# Side-chain replacements in a minibinder for a DNA repair methyltransferase

The target is a Carnobacteriaceae methylated-DNA--[protein]-cysteine S-methyltransferase: MYYSTIFYRMHTYYIVVSEKGLVSIDISPFYVQLYQAIKCDEKTNIYVQQLMEYFTKKRTVFDVVFDLRGTPFQIEVWKALLSVPFGSTATYTDIACLINKPKSVRAVANAIGKNPILMMIPCHRILGKNGYLGGFRAGISLKIELLEHEKEKYTY

The starting design is a helical minibinder of 68 residues: MSLKEEFRKAYKELKKLVKKTGDELYEMIVEEAEEFLKGLERGDENHAANIDFYLDQLEKLIERLKKQ

Structure prediction before any mutation:
Amino acid sequence: MYYSTIFYRMHTYYIVVSEKGLVSIDISPFYVQLYQAIKCDEKTNIYVQQLMEYFTKKRTVFDVVFDLRGTPFQIEVWKALLSVPFGSTATYTDIACLINKPKSVRAVANAIGKNPILMMIPCHRILGKNGYLGGFRAGISLKIELLEHEKEKYTY
Amino acid sequence: MSLKEEFRKAYKELKKLVKKTGDELYEMIVEEAEEFLKGLERGDENHAANIDFYLDQLEKLIERLKKQ
């Protein structure tokens, strides 16, 4: 596995990739150490470029191949998050309904909290009822930053 | 044992193992765990909600380091 870092505002982001695709994006080096990833900017360039375009408001849709690693339920939930576009939000209940498991909202919330790929799998777009932010494992301040970033529309 | 005490135990074990490595990224993870523990001690609600996730992370790294 390979990794690179990006510094943007107050965070260092760690991007981990396999030969199959994108494995993780996080503000912790946890996945770098878990997978014993080797620093290699050449192998990560396409993901790094899209993140920089997102941060500079030149991109609102990501075009990458994911290498999702989790339980079948977790992967189902994470794929459902991809249906929530830039500048929009959904509730945890909305995601549970989308996967035809409307009685499993707590399990859905747990899976969303375990998302290994920040921003590109948009767990930050999921709110509690009445617009409550809910939790965010990378910290509430980052969730707010990403939501505020996405509410500003840019024409390019 | 409470989840908070389980986390503190895992943090101390990880810190001990990481000290032997001299690895900068592992040392950063130990610092992150220390800051998380401080948040738990303050009673931060978001920290309390995520303790299972971060405890699992520490245990996985401990397991990996013990196999090396």
């Amino acid at each position: 596995m390979y990794y690179s870092t990006i510094f943007y505002r107050m965070h260092t982001y760690y991007i981990v990739v396999s030969e199959k695709g994108l494995v993780s994006i996080d503000i912790s080096p946890f996945y770098v150490q878990l997978y014993q990833a080797i620093k290699c900017d050449e192998k990560t360039n396409i993901y790094v470029q899209q993140l920089m375009e997102y941060f500079t408001k030149k991109r609102t849709v990501f075009d990458v191949v994911f290498d999702l690693r989790g339980t079948p339920f977790q992967i189902e939930v994470w794929k459902a998050l991809l249906s929530v576009p830039f500048g929009s939000t959904a509730t945890y209940t909305d995601i549970a309904c989308l996967i035809n498991k409307p009685k499993s909202v707590r399990a859905v919330a747990n899976a969303i909290g375990k998302n290994p790929i920040l921003m590109m799998i948009p767990c930050h777009r999921i709110l509690g009822k009445n617009g409550y932010l809910g939790g965010f494992r990378a910290g509430i301040s980052l969730k707010i930053e990403l939501l505020e970033h996405e509410k500003e529309k840019y024409t390019y | 044992m409470s989840l908070k005490e389980e986390f503190r135990k895992a943090y101390k074990e990880l810190k001990k193992l990481v000290k032997k490595t001299g690895d900068e990224l592992y040392e950063m993870i130990v610092e992150e765990a220390e800051e998380f523990l401080k948040g738990l001690e303050r009673g931060d609600e978001n920290h309390a909600a995520n303790i299972d996730f971060y405890l699992d992370q520490l245990e996985k790294l401990i397991e990996r380091l013990k196999k090396q």

The site has two patches. One runs from target Ile27 to Gln36, where a loop leads into a short helix bearing Phe30, Gln33 and Leu34. The other joins helical Gly113, Lys114 and Ile140 with the target's Gly135–Arg137 loop. The binder's second helix faces the first patch, and its third helix spans both.

All structures here come from a model, and all effects on binding are predicted by scoring those structures, not measured. Each mutant is made from, and compared with, the best design so far, called the working design.

## R64H

Binder Arg64, on the third helix, hydrogen bonds to the backbone of target Leu34 and to Gln36, which it also lies against. With histidine there, the mutant underperforms in silico. The model cannot place it reliably, but histidine is shorter and usually uncharged, so it may fail to reach these partners.

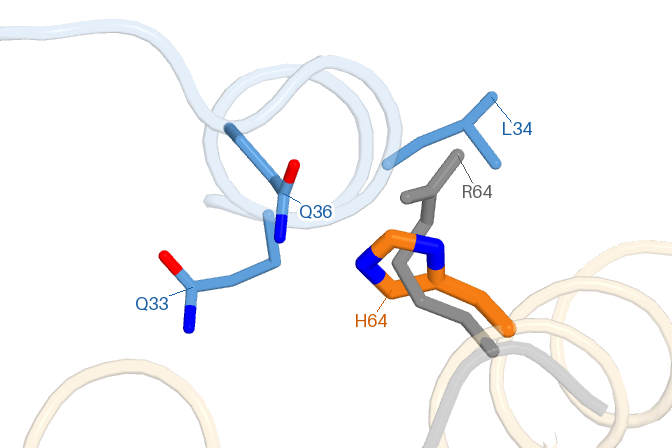
R64H beside target Gln33, Leu34 and Gln36, with the old side chain gray, the new one orange and target residues blue. These views use one predicted model apiece and draw its polar contacts as dashes; the discussion ignores those that don't recur across predictions.

## I29V/F53L

Binder Ile29, on the second helix, rests on target Pro29, Phe30 and Gln33, while Phe53, on the third, lies against target Lys114 and Arg137. The mutant is far less likely to bind, by the model, and has no dependable pose. Trimming side chains at both patches may loosen the fit, though neither replacement can be singled out.

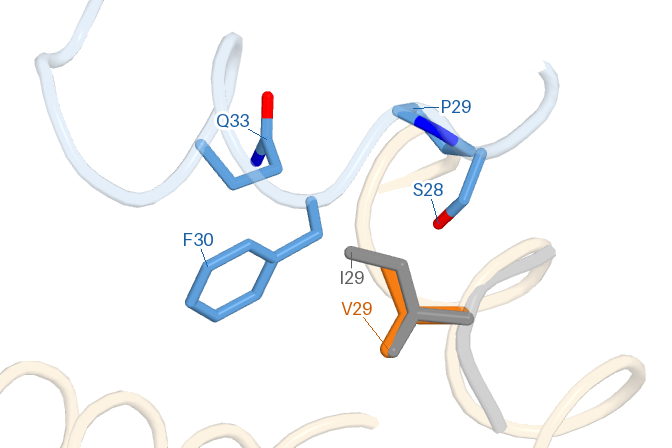
I29V, overlaid on the earlier pose, near target Pro29, Phe30 and Gln33.

## M28I/N50F

Binder Met28 only grazes target Tyr14 and Pro29, and Asn50 does the same with target Phe136 and Arg137. This mutant is far superior by the score and becomes the working design.

Ile28 now sits against target Pro29, and Phe50 covers target Gly113, Gly135, Phe136 and Arg137. Glycines leave backbone exposed, a suitable surface for a flat ring. Both replacements add packing, so the credit cannot yet be divided.

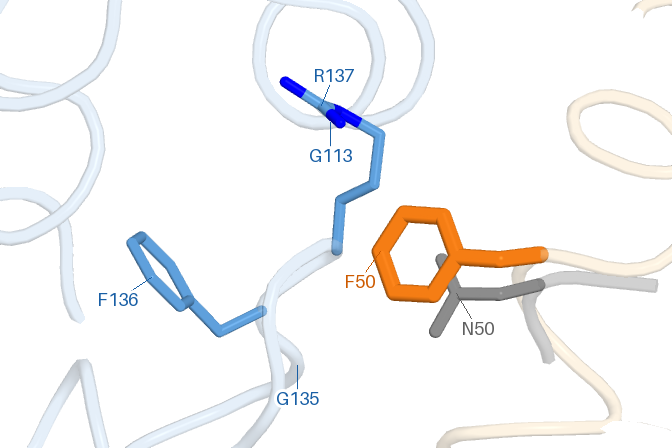
N50F among target Gly113, Gly135, Phe136 and Arg137.

## F50A

Alanine removes the ring that covers target Gly113 and the Gly135–Arg137 loop. The replacement is predicted to destabilize the complex greatly.

Ala50 makes no lasting contact. Binder Asn46 also loses its hydrogen bond to the target Phe136 backbone and its contact with Ile140, and binder Tyr54 stops packing against target Arg137. Phe50 therefore seems to hold its neighbors in place too.

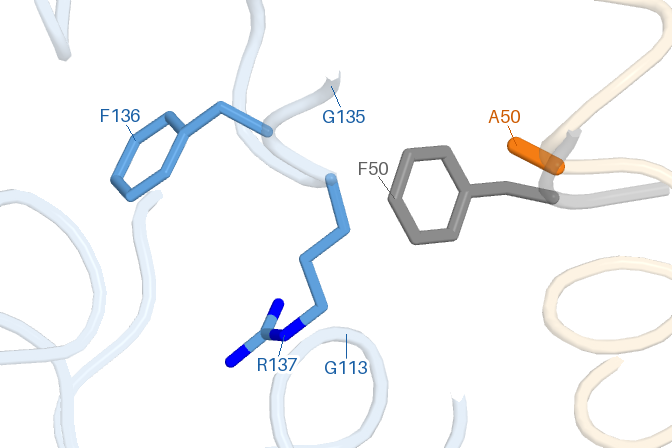
F50A facing target Gly113, Gly135, Phe136 and Arg137.

## D52N/Y54L/Q57I/R64K

Along the third helix, Asp52 brushes target Asn110 and Lys114, Tyr54 lies on target Arg137 and bonds to its backbone, Gln57 meets target Phe30, and Arg64 bonds to target Leu34 and Gln36. The mutant underperforms by a wide margin in silico. With no reliable pose and so many changes, the cause remains open.

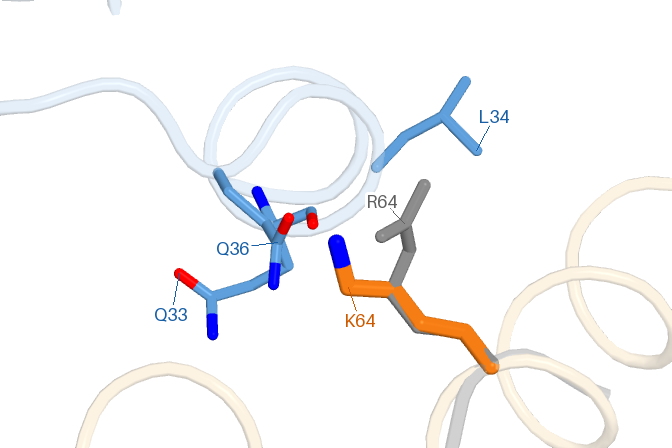
R64K, overlaid on the earlier pose, near target Gln33, Leu34 and Gln36.

## I28R

Binder Ile28 touches target Pro29. With arginine in its place the score is about the same, and Ile28 stays. Arg28 also rests on the proline, probably through the hydrocarbon part of its side chain, so this contact does not seem to require a branched hydrophobe.

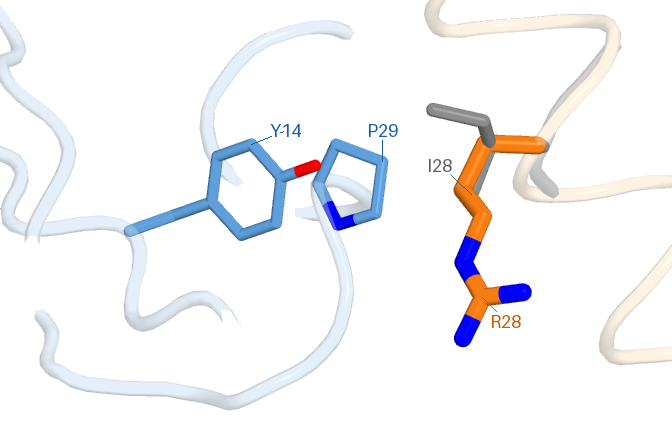
I28R near target Tyr14 and Pro29.

## Y54F

Binder Tyr54 lies against target Arg137 and hydrogen bonds to its backbone. Removing the hydroxyl leaves predicted binding essentially unchanged, and the working design keeps tyrosine. Phe54 retains the packing without the bond, which suggests that the bond adds little, perhaps because water is an equally good partner.

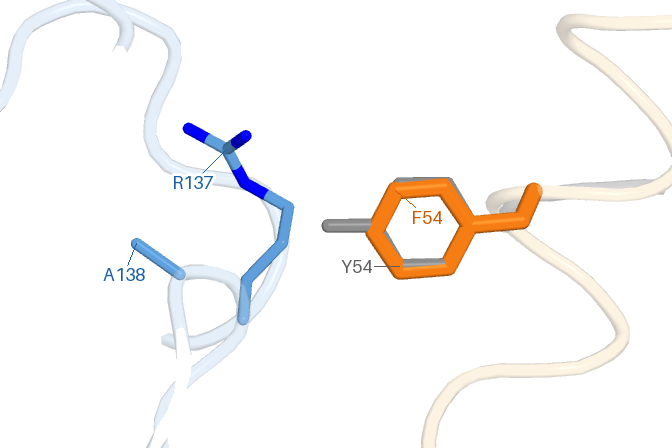
Y54F beside target Arg137 and Ala138.

## D23H/Y26N/I29V/E32Q

Binder Asp23, in a loop, hydrogen bonds to target Gln33. On the second helix, Tyr26 leans on that glutamine, Ile29 meets target Pro29, Phe30 and Gln33, and Glu32 bonds to target Ser28. The mutant is inferior by the score.

Asn26 gains a bond to target Gln33 and Gln32 one to the target Ile27 backbone, but His23 makes no stable contact. Val29 reaches only target Pro29, and binder Leu61 leaves target Phe30 and Gln33, although Arg64 now packs against target Leu34. The losses around Phe30 and Gln33 plausibly outweigh the gains.

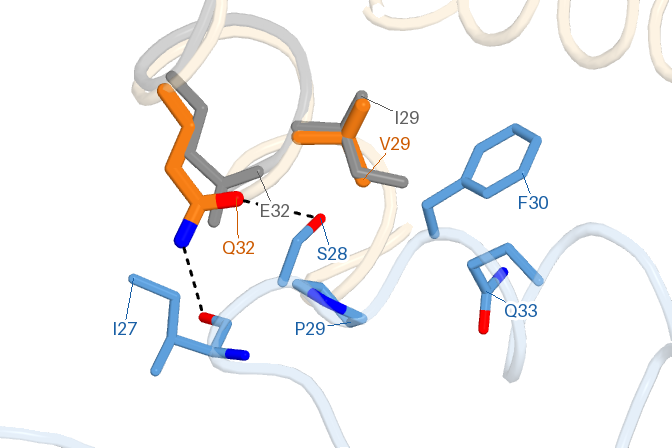
I29V and E32Q with target Ile27, Ser28, Pro29, Phe30 and Gln33.

## F50M/R64Q

Binder Phe50 covers target Gly113 and the Gly135–Arg137 loop, and Arg64 bonds to target Leu34 and Gln36. By the model, this mutant is less likely to bind.

Met50 only skims target Gly113, Lys114 and Arg137, and binder Asn46 again loses its hold on target Phe136 and Ile140. Gln64 bonds to the backbone of target Gln33 and Leu34 but gives up Gln36. The resemblance to F50A suggests that a flexible chain is a poor substitute for the ring, though position 64 may contribute.

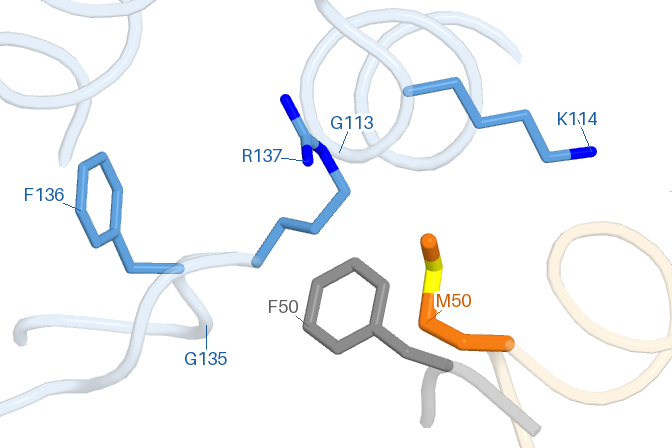
F50M near target Gly113, Lys114, Phe136 and Arg137.

## I28E/F50A/L61F/R64L

Binder Ile28 touches target Pro29, Phe50 covers the target loop, Leu61 rests on target Phe30 and Gln33, and Arg64 bonds to target Leu34 and Gln36. Together the replacements are predicted to destabilize the complex severely, and no trustworthy pose emerges. F50A was costly alone and could account for this, so little is learned about the others.

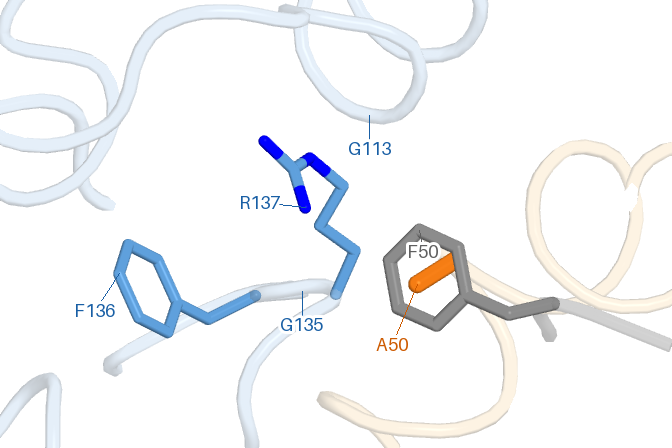
F50A with target Gly113, Gly135, Phe136 and Arg137.

## I28A/F50Y

These replacements shorten binder Ile28, which lies on target Pro29, and add a hydroxyl to Phe50, which lies on target Gly113 and the loop. The mutant underperforms in silico.

Tyr50 keeps the ring's contacts, while Ala28 hardly reaches the proline. Lost packing at 28 is the visible change, but the hydroxyl may also be costly to bury.

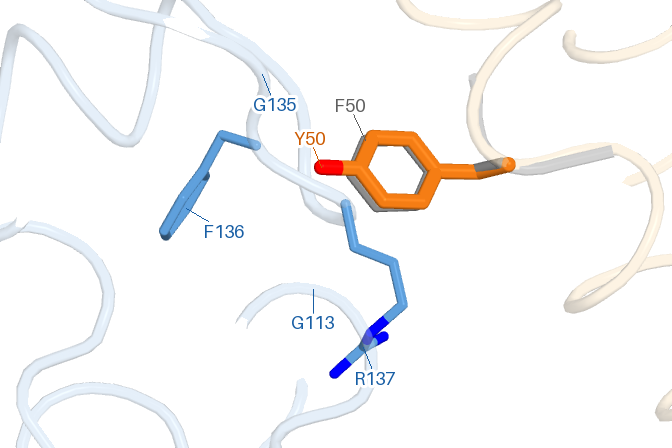
F50Y against target Gly113, Gly135, Phe136 and Arg137.

## E32R/F50L/Y54L/Q57D

Binder Glu32 bonds to target Ser28, Phe50 and Tyr54 both meet the target loop at Arg137, and Gln57 touches target Phe30. The mutant is far inferior by the score, and its pose is uncertain. Losing the ring at 50 is a reasonable suspect, though the other replacements could add to the cost.

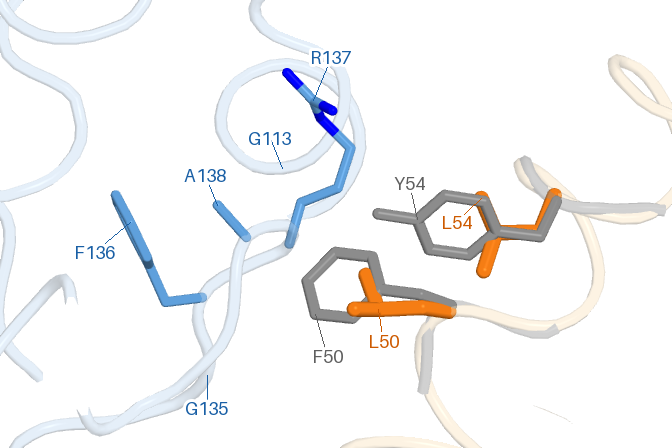
F50L and Y54L, overlaid on the earlier pose, near target Gly113, Gly135, Phe136 and Arg137.

## E32Q

Binder Glu32 lies against target Ser28 and hydrogen bonds to it. With glutamine there, the mutant outperforms the working design in silico and takes its place.

Gln32 keeps the serine contacts and adds a bond to the backbone of target Ile27. An amide can donate a hydrogen to a backbone carbonyl, which a charged carboxylate cannot, and this probably explains the gain. In D23H/Y26N/I29V/E32Q, the other replacements apparently masked the benefit.

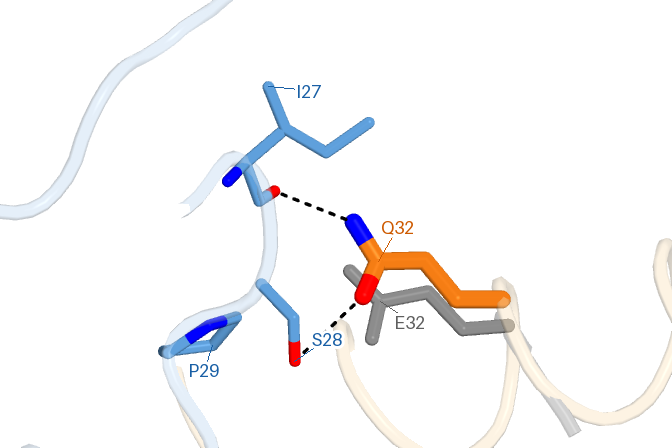
E32Q beside target Ile27, Ser28 and Pro29.

## F53I/Y54E/Q57K/R64K

Binder Phe53 lies on target Lys114 and Arg137, Tyr54 packs and bonds at target Arg137, Gln57 touches target Phe30, and Arg64 bonds to target Leu34 and Gln36. The mutant is more likely to bind, by the model, and all its replacements enter the working design.

Ile53 settles on target Gly113 and Lys114, as Phe50 gives up Gly113. Lys64 keeps the backbone bond to target Leu34 and packs against Leu34 and Gln36. Lys57 still meets target Phe30 but brings positive charge close to target Arg137, which Glu54 only brushes. The glutamate might offset that repulsion, but the contacts do not clearly explain the gain, and no single replacement can claim it.

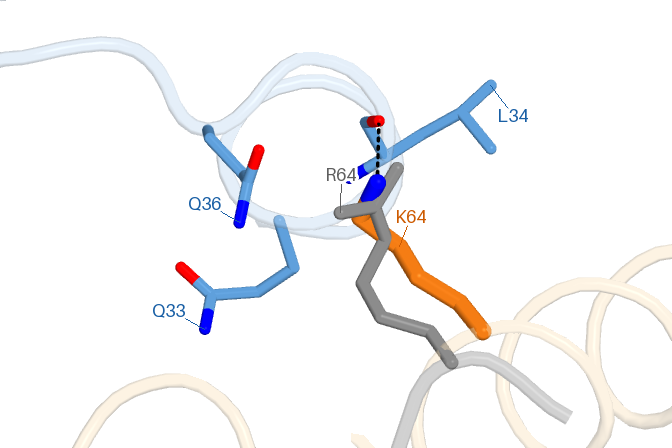
R64K with target Gln33, Leu34 and Gln36.

## N46W/L61Q

Binder Asn46 bonds to the target Phe136 backbone and touches Ile140, while Leu61 now rests on target Phe30 alone. The pair is predicted to destabilize the complex substantially.

Trp46 packs against target Gly135 and Ile140 without the backbone bond. Gln61 stays on target Phe30 and bonds to its backbone. Either the lost bond at 46 or a polar group beside the phenyl ring could be responsible.

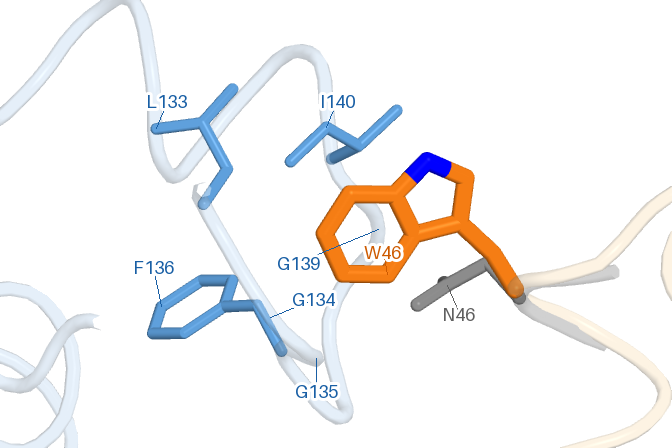
N46W near target Gly135, Phe136, Gly139 and Ile140.

## L61Y

Tyrosine replaces the binder leucine that rests on target Phe30. The mutant is far less likely to bind, by the model.

Tyr61 packs against that residue and bonds to its backbone, but binder Ile29 loses its own contact with it. The larger side chain may disturb the shared packing around Phe30. As with Gln61, a new hydrogen bond is no guarantee of better predicted binding.

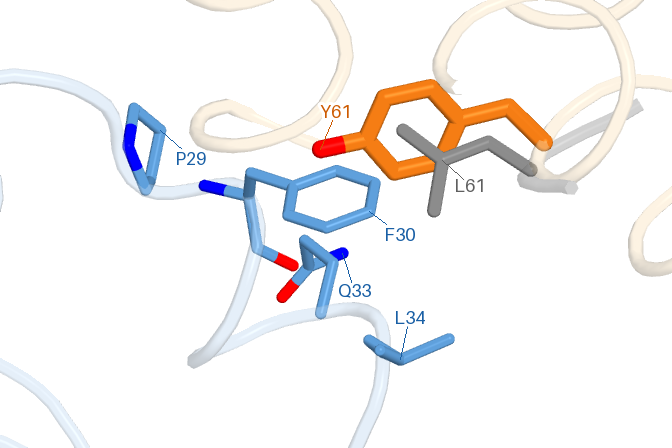
L61Y among target Pro29, Phe30, Gln33 and Leu34.

## F50K/E54K/L61G/K64L

Binder Phe50 covers the target's Gly135–Arg137 loop, Glu54 brushes target Arg137, Leu61 rests on target Phe30, and Lys64 bonds to target Leu34. The mutant underperforms heavily in silico, and the model finds no convincing pose.

Possible causes include new positive charges near target Arg137, lost packing at 50 and 61, and a side chain at 64 that cannot hydrogen bond. Glycine may also weaken the helix.

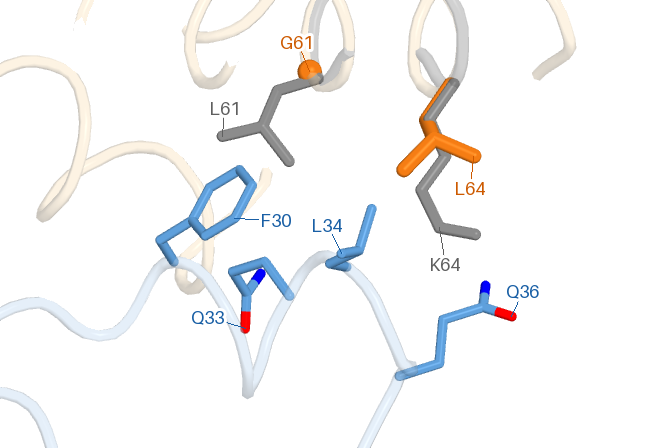
K64L and L61G, overlaid on the earlier pose, near target Phe30, Gln33, Leu34 and Gln36.

## The final design

The best design carries M28I/E32Q/N50F/F53I/Y54E/Q57K/R64K: MSLKEEFRKAYKELKKLVKKTGDELYEIIVEQAEEFLKGLERGDENHAAFIDIELDKLEKLIEKLKKQ

It is far superior to the starting design by the score, and its interface is predicted with confidence.

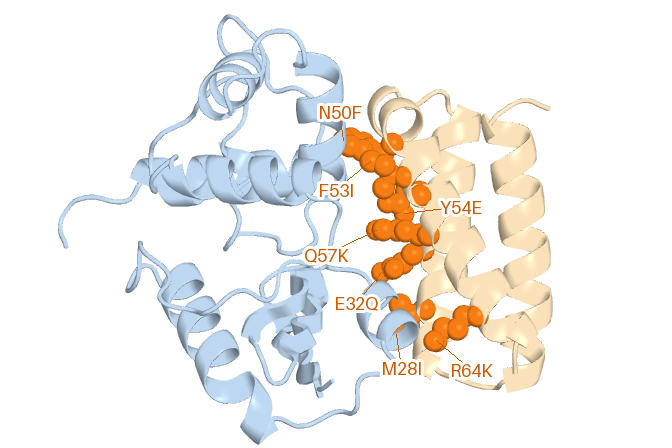
The final complex, with the target pale blue, the binder pale orange and side chains that differ from the start as orange spheres.

## What this target wants from a binder

At the target's Gly135–Arg137 loop, the predictions favor phenylalanine at binder position 50, with Asn46 bonding to the backbone nearby. Ile53 fits against target Gly113 and Lys114, while position 54 needs neither its hydroxyl nor, in the final combination, a ring.

At the other patch, they favor aliphatic packing on target Phe30 from Ile29 and Leu61, and enough side chain at 28 to reach target Pro29. Glutamine is preferred to glutamate at 32, where it reaches the target Ile27 backbone. A long hydrogen bond donor, lysine or arginine, suits 64 beside target Leu34. Asp23, Leu25 and Tyr26 surround target Gln33, though none is tested alone.

The predictions argue most directly against alanine at 50, tyrosine at 61 and histidine at 64. Combined replacements also suggest avoiding other nonaromatic residues at 50, a shorter side chain at 29, and new hydrogen bonds that come at the expense of packing around target Phe30.